Researcher: The target is a PAS fold-4 domain-containing protein from Actinokineospora, possibly just one domain of it, and the binder is a 73-residue minibinder.

Target sequence: MTGFSGGGVLEALTCFEQATVVLALCDGPDLVVRTVNAAGRAALGDDLVGGPLPVEGHAEGVAGVLAGADEYRAEGVRVGAATVDAVFRPVRNRDGGVTGVTFEGRLRG

Starting binder: SELENFPEEEIREVEEVMAENPKIVEQLIKMYKRDPLAFDIMFDIKYKKYKNDPEIQKILRIIRELVIKEAKQ

This is the structural model for those sequences.
Amino acid sequence: MTGFSGGGVLEALTCFEQATVVLALCDGPDLVVRTVNAAGRAALGDDLVGGPLPVEGHAEGVAGVLAGADEYRAEGVRVGAATVDAVFRPVRNRDGGVTGVTFEGRLRG
Amino acid sequence: SELENFPEEEIREVEEVMAENPKIVEQLIKMYKRDPLAFDIMFDIKYKKYKNDPEIQKILRIIRELVIKEAKQ
Repeated sequence: MTGFSGGGVLEALTCFEQATVVLALCDGPDLVVRTVNAAGRAALGDDLVGGPLPVEGHAEGVAGVLAGADEYRAEGVRVGAATVDAVFRPVRNRDGGVTGVTFEGRLRG
Repeated sequence: SELENFPEEEIREVEEVMAENPKIVEQLIKMYKRDPLAFDIMFDIKYKKYKNDPEIQKILRIIRELVIKEAKQ
């Protein structure tokens, strides 16, 4: 019943808005962006929501996640003008069906 | 709200850190207001990321409730 560890609250708060990590929630197989963090808006543009995440290549890996794989990791993924080390993970509905992906891209540089 | 499920001391600790980080809090409030469903999905993903850290999971739940509370004011 004592207080939290000194870094835990800050870590939990800041995990959504890291300057070098793009986070996006994408719907469906076309990866239509539903929300994106500030790093993604800075790196990829302010008008990303509502359009496809501009991933070049990696269609087979992403399709694996959409078919139920727990993740797809790749280095050097081109996303628009940026290059990231990426992780794609499934978004699941209540029945376990995959409705989209999360994208986490660590910016190089 | 689900804040009644947590000790007041723990809520106050989260509130103090949130008060020290207003830009992040404002962005979370904007996320909720833009799309509450996407907001909840992003939190659920973070709960999964931290599945082996029950302290961070609790903190995330408190942050969620405080953000929703502030967004509704």

Where does the binder sit?

Modeller: Its four helices cover the target's N-terminal loop around Phe4, the largely hydrophobic helix from Gly8 to Phe16, and strands bearing Leu23, Leu25, Arg34 and Thr35. Every structure and outcome here is a prediction, with no measurement behind it. Each mutant is built from and compared with the reference, the best design so far.

Researcher: In the binder's fourth helix, Ile63 rests against target Ala12 and Leu13. Is binding lower or higher after Ile63Pro?

Modeller: Lower, by prediction, and the mutant has no reliable placement on the target. Proline lacks the backbone NH needed for helical hydrogen bonding, so it probably distorts the helix while also removing a hydrophobic contact.

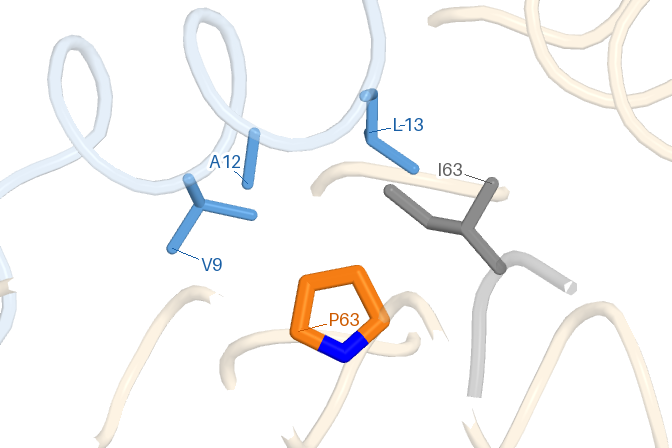
Binder Ile63Pro, with the old side chain in gray, the new one in orange, and target Val9, Ala12 and Leu13 in blue. The close-ups each come from a single predicted structure, whose polar contacts are dashed; the text goes by what most predictions agree on, which may be fewer bonds.

Researcher: Binder Val17 touches target Val9 and Leu10, Leu37 touches target Arg34, and Lys46 touches target Cys15 and Phe16. Do Val17Trp, Leu37Ser and Lys46Tyr together gain affinity?

Modeller: No, they reduce predicted affinity, and the binding arrangement becomes uncertain. Tryptophan may be too large to fit against the target helix, but no single substitution can be blamed.

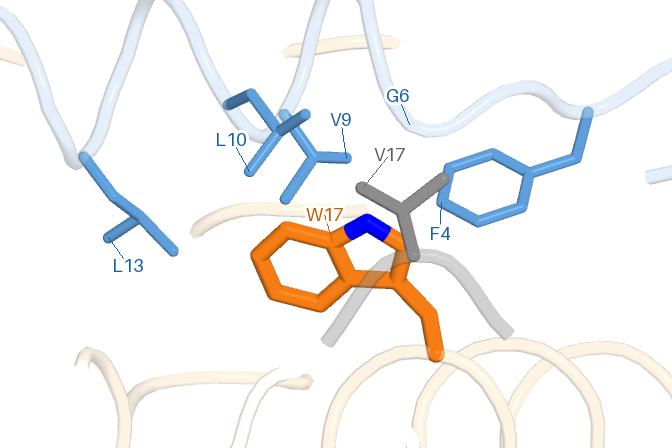
Binder Val17Trp with target Phe4, Gly6, Val9, Leu10 and Leu13.

Researcher: What's the outcome of Val17Ile alone, at that same first-helix contact with target Val9 and Leu10?

Modeller: A reduction in computed binding, with no dependable pose. Isoleucine keeps valine's chemistry and adds just one carbon, which suggests there is little room to spare here.

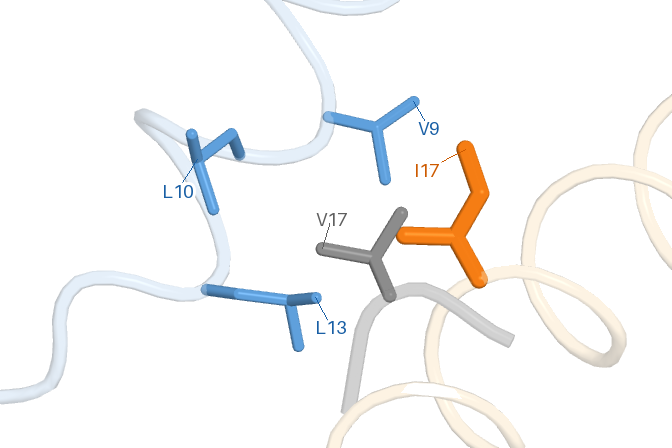
Binder Val17Ile with target Val9, Leu10 and Leu13.

Researcher: Another mutant combines Val17Tyr, again facing target Val9 and Leu10, with Ala38Lys and Lys58Met, where the old residues touch target Arg34 and Phe4 respectively. True or false: binding changes very little.

Modeller: False; modelled binding deteriorates, and the new contacts can't be trusted. Tyrosine could crowd the target helix, and binder Lys38 could repel target Arg34, though their effects aren't separated.

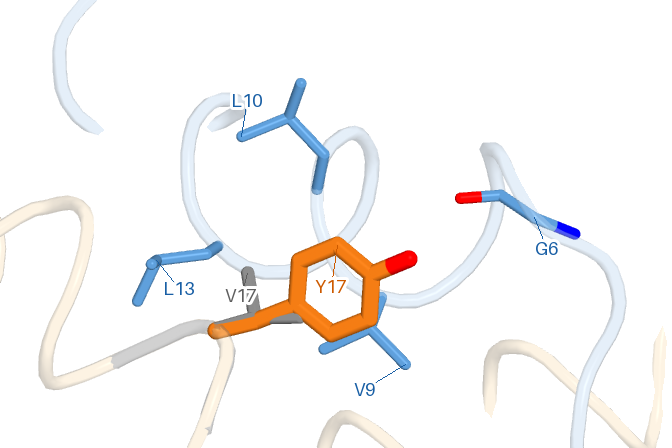
Binder Val17Tyr, overlaid on the reference pose, with target Gly6, Val9, Leu10 and Leu13.

Researcher: Met42, in the binder's third helix, lies against target Leu23 and Thr35. Suppose I introduce Met42Phe. What happens to binding?

Modeller: It is predicted to decrease, and no clear docking emerges. A rigid ring may not fit a surface that flexible methionine can adapt to.

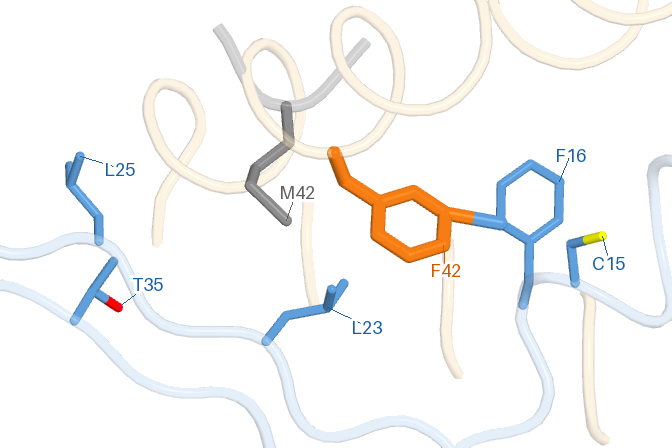
Binder Met42Phe with target Cys15, Phe16, Leu23, Leu25 and Thr35.

Researcher: Gln27, in the binder's second helix, only grazes target Glu17 and Arg41. Should Gln27Thr be considered a downgrade?

Modeller: Yes, a predicted downgrade, without a convincing pose. Such faint contacts hardly explain it, although threonine branches close to the backbone and may suit the helix poorly. The starting design remains the reference.

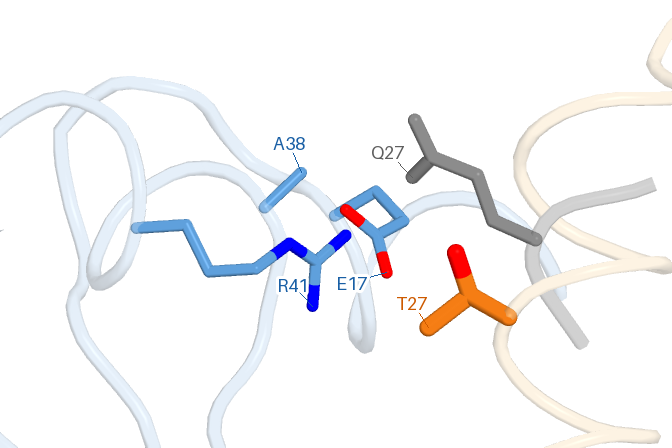
Binder Gln27Thr with target Glu17, Ala38 and Arg41.

Researcher: Glu55, in the binder's fourth helix, touches target Phe4 and hydrogen-bonds to target Ser5, including its backbone. Is binding lower or higher after Glu55Lys?

Modeller: Much higher, in the prediction, and this mutant becomes the reference. Lys55 still touches target Phe4 and now hydrogen-bonds to its backbone instead of Ser5. Binder Val14 also reaches Phe4, while target Phe16 trades binder Leu28, Phe43 and Leu60 for Met42. The interface seems to settle differently, so the gain may extend beyond the exchanged bond.

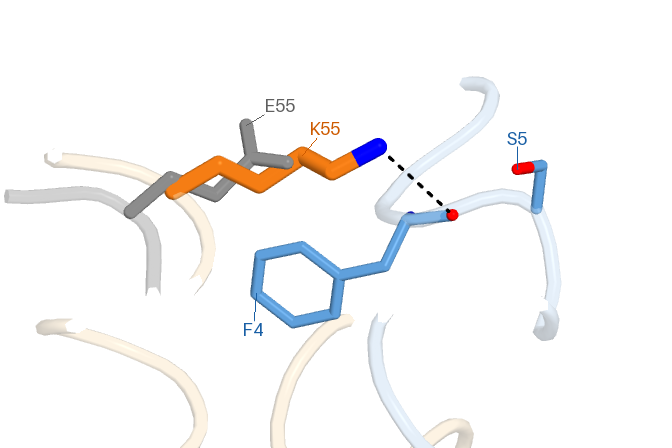
Binder Glu55Lys with target Phe4 and Ser5.

Researcher: Now Lys55Glu reverses that substitution beside target Phe4. It comes with Gln27Asn, where glutamine brushes target Glu17 and Arg41, and Glu70Leu, at a fourth-helix position with no steady target contact. Is this a gain-of-affinity combination?

Modeller: Yes, predicted affinity improves greatly, and all three carry forward. Asn27 sits against target Glu17 and hydrogen-bonds to target Arg41, Glu55 recovers its bonds to target Ser5, and Leu70 makes no lasting contact. Binder Leu28 returns to target Phe16, and Met42 shifts to target Leu23 and Leu25. Since position 55 is back where it began, the advance over the start belongs to the other two. Asparagine's shorter amide is a plausible cause, but it isn't isolated.

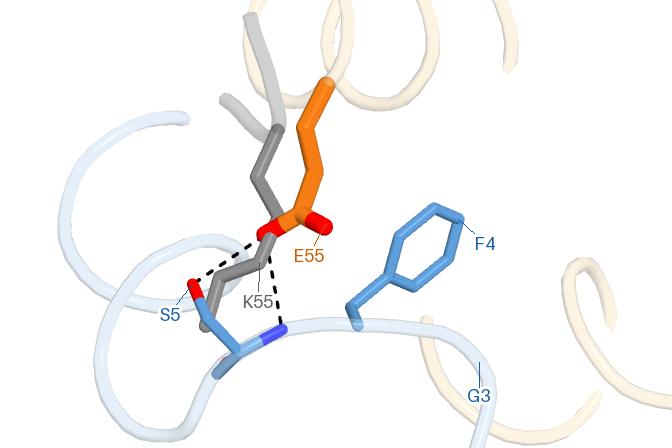
Binder Lys55Glu with target Gly3, Phe4 and Ser5.

Researcher: Glu10, in the binder's first helix, leans on target Phe4. What's the binding outcome of Glu10Tyr?

Modeller: A predicted reduction. Tyrosine touches both Gly3 and Phe4 of the target, and binder Glu13 reaches target Val9. However, Glu13 loses a hydrogen bond to the target's Gly3 backbone, and binder Met42 leaves target Leu25. Accommodating the ring may cost more than its added contact returns.

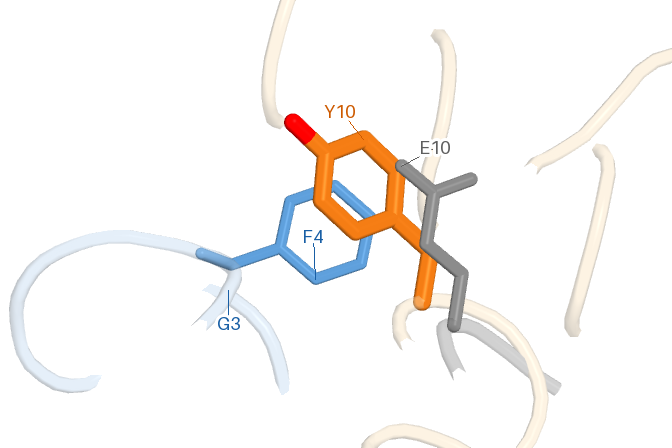
Binder Glu10Tyr with target Gly3 and Phe4.

Researcher: Binder Met31 skims target Thr35, Tyr50 touches and hydrogen-bonds to target Glu11, and Lys58 lies on target Phe4. True or false: Met31Gln, Tyr50Ile and Lys58Phe together change binding very little.

Modeller: False; computed binding deteriorates sharply, leaving no credible pose. Isoleucine cannot replace the hydrogen bond from tyrosine's hydroxyl, which is one likely cost, but the other substitutions may contribute.

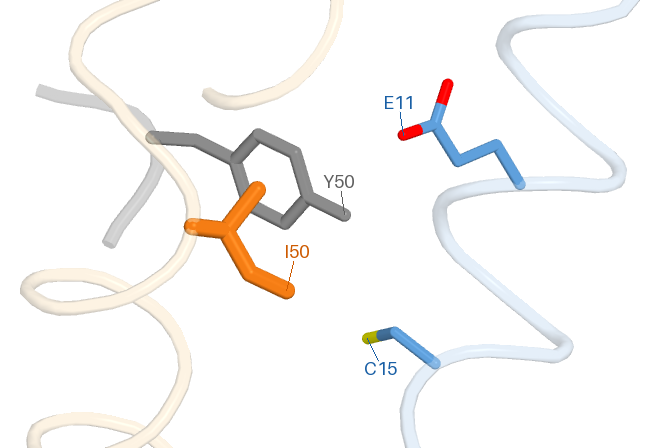
Binder Tyr50Ile, overlaid on the reference pose, with target Glu11 and Cys15.

Researcher: Leu37, in the binder's third helix, now makes only glancing contact with target Arg34. If I introduce Leu37Glu, what happens?

Modeller: Predicted binding increases, and this becomes the reference. Glu37 forms a salt bridge with target Arg34, which already pairs with binder Asp35. That added attraction probably outweighs the packing lost between binder Met42 and target Leu25, and between binder Tyr50 and target Glu11.

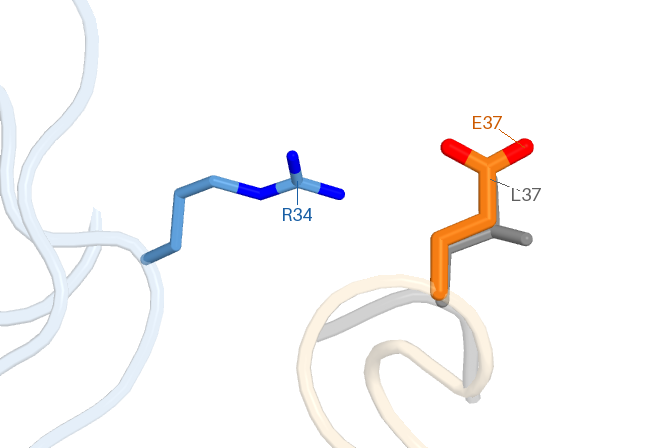
Binder Leu37Glu with target Arg34.

Researcher: Binder Glu13 touches target Phe4 and bonds to its backbone, Glu37 pairs with target Arg34, and Leu60 meets target Ala12 and Phe16. Is the mutant with Glu13Met, Glu37Met and Leu60Phe a downgrade?

Modeller: Yes, a large one by prediction. Met13 spreads across target Phe4, Ser5, Gly6 and Val9, and Phe60 adds target Cys15, but the backbone bond and salt bridge disappear. So do hydrogen bonds from binder Asn27, Lys46 and Tyr50 to target Arg41, Cys15 and Glu11 respectively. For this combination, extra hydrophobic contact seems a poor exchange for specific polar pairing.

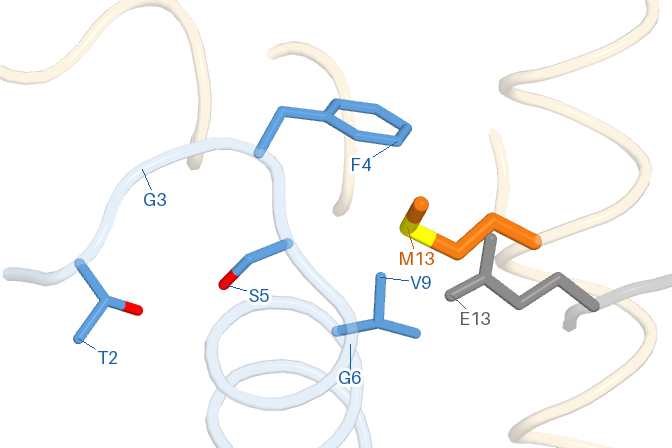
Binder Glu13Met with target Thr2, Gly3, Phe4, Ser5, Gly6 and Val9.

Researcher: Asp35, in the loop before the binder's third helix, forms a salt bridge with target Arg34. Is binding lower or higher after Asp35Arg?

Modeller: Far lower, as modelled, and the binder can't be placed reliably. The likely reason is that an attraction gives way to repulsion between two bulky, positive side chains.

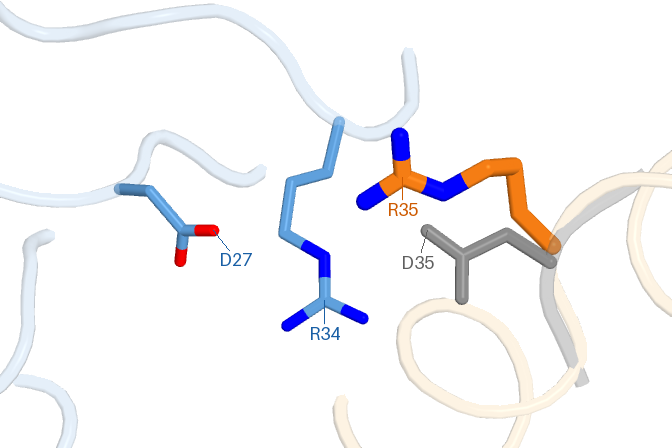
Binder Asp35Arg, overlaid on the reference pose, with target Asp27 and Arg34.

Researcher: The binder has its own Arg34, in the second helix, with no consistent target contact. Is Arg34Gln a gain-of-affinity substitution?

Modeller: No, predicted affinity is about unchanged, so the reference stands. Gln34 just brushes target Thr35 and Val49. Elsewhere, binder Tyr50 regains packing with target Glu11, and binder Lys30 comes near the like-charged target Arg41. The position seems too peripheral for this exchange to matter.

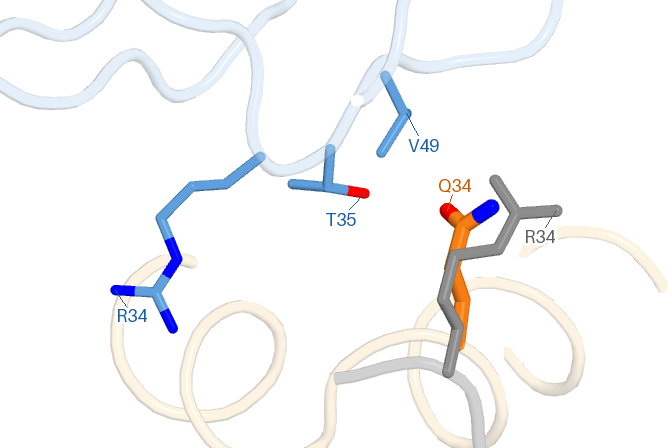
Binder Arg34Gln with target Arg34, Thr35 and Val49.

Researcher: Glu9, in the binder's first helix, scarcely reaches target Thr2. What's the outcome of Glu9Met?

Modeller: No meaningful shift in computed binding, and it isn't kept. Methionine finds no steady partner on the target, so presumably neither side chain contributes much at this edge.

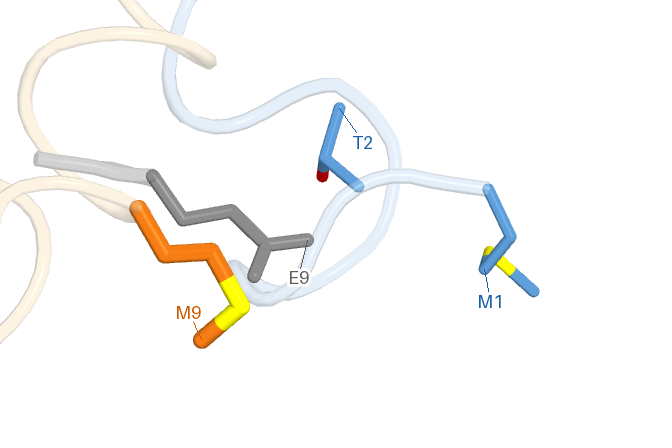
Binder Glu9Met with target Met1 and Thr2.

Researcher: Binder Val17 still rests on target Val9 and Leu10. True or false: Val17Ala changes binding very little.

Modeller: True, according to the prediction, and valine stays. Alanine lightly touches target Val9 and Leu13, and some packing is lost elsewhere, including binder Val14 against target Val9. Given that every mutant with a larger residue here fares worse, avoiding crowding appears to matter more than filling the space.

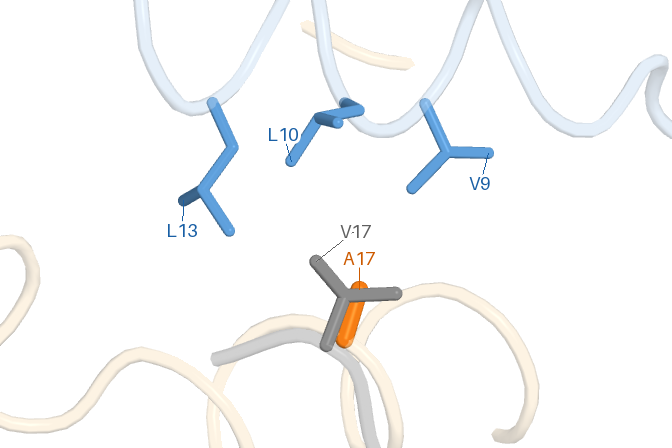
Binder Val17Ala with target Val9, Leu10 and Leu13.

Researcher: Binder Met31 grazes target Thr35, Glu37 pairs with target Arg34, and Ile62 presses on target Phe4. What happens if I introduce Met31Phe, Glu37Arg and Ile62Gln?

Modeller: Binding is expected to decrease steeply, and no trustworthy pose remains. Arg37 would face a like charge, and Gln62 would put a polar amide against the target's aromatic ring. Either could hurt, as could the bulk of Phe31.

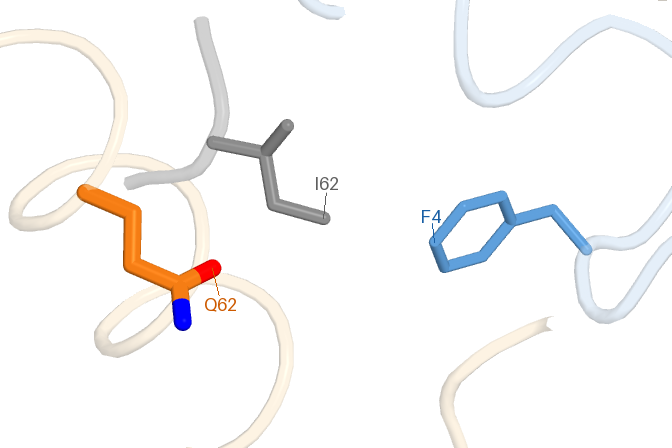
Binder Ile62Gln, overlaid on the reference pose, with target Phe4.

Researcher: Returning to binder Asp35 and its salt bridge with target Arg34, should Asp35Lys be considered a downgrade?

Modeller: Yes, a severe predicted downgrade, with the binder's position unresolved. Lysine behaves like arginine here, supporting the inference that this spot needs a negative charge, although losing the bridge and adding repulsion can't be told apart.

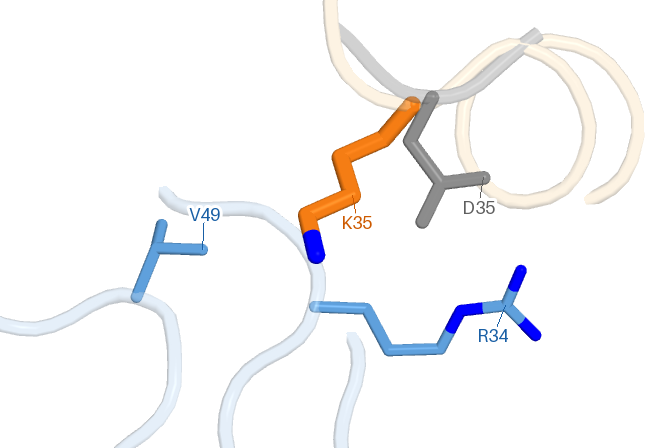
Binder Asp35Lys, overlaid on the reference pose, with target Arg34 and Val49.

Researcher: Which design is best overall?

Modeller: The one carrying Gln27Asn, Leu37Glu and Glu70Leu, with its original Glu55 restored. It is predicted to bind far better than the start, with a confidently modelled interface.

Final binder: SELENFPEEEIREVEEVMAENPKIVENLIKMYKRDPEAFDIMFDIKYKKYKNDPEIQKILRIIRELVIKLAKQ

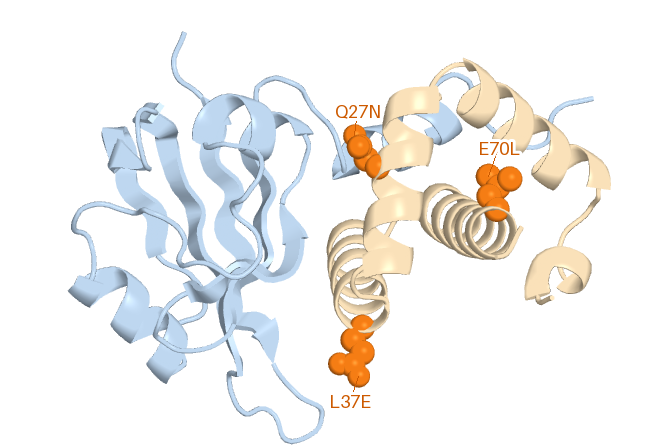
The whole final complex, with the target in pale blue, the binder in pale orange, and side chains that differ from the start as orange spheres.

Researcher: So what does this target want from a binder?

Modeller: The predictions favor hydrophobic packing bordered by matched polar groups. Binder Val14, Met18, Ile24, Leu28, Phe43, Ile59, Leu60, Ile62 and Ile63 cover target Phe4 and the following helix, while binder Ile41, Met42 and Ile45 meet the strands. Most of these are never varied, so their importance is inferred from the structure.

The clearest preference is for acidic side chains at binder positions 35 and 37, facing target Arg34. The predictions also favor Asn27 near target Arg41, Tyr50 bonding to target Glu11, and Glu13 holding the target's N-terminal backbone, though that evidence comes from combined substitutions. At position 55, either glutamate or lysine can hydrogen-bond to that same target loop.

They favor keeping binder position 17 as small as valine or alanine, and disfavor positive charge facing target Arg34, proline at 63, threonine at 27, phenylalanine at 42, tyrosine at 10, and giving up polar bonds for more hydrophobic contact.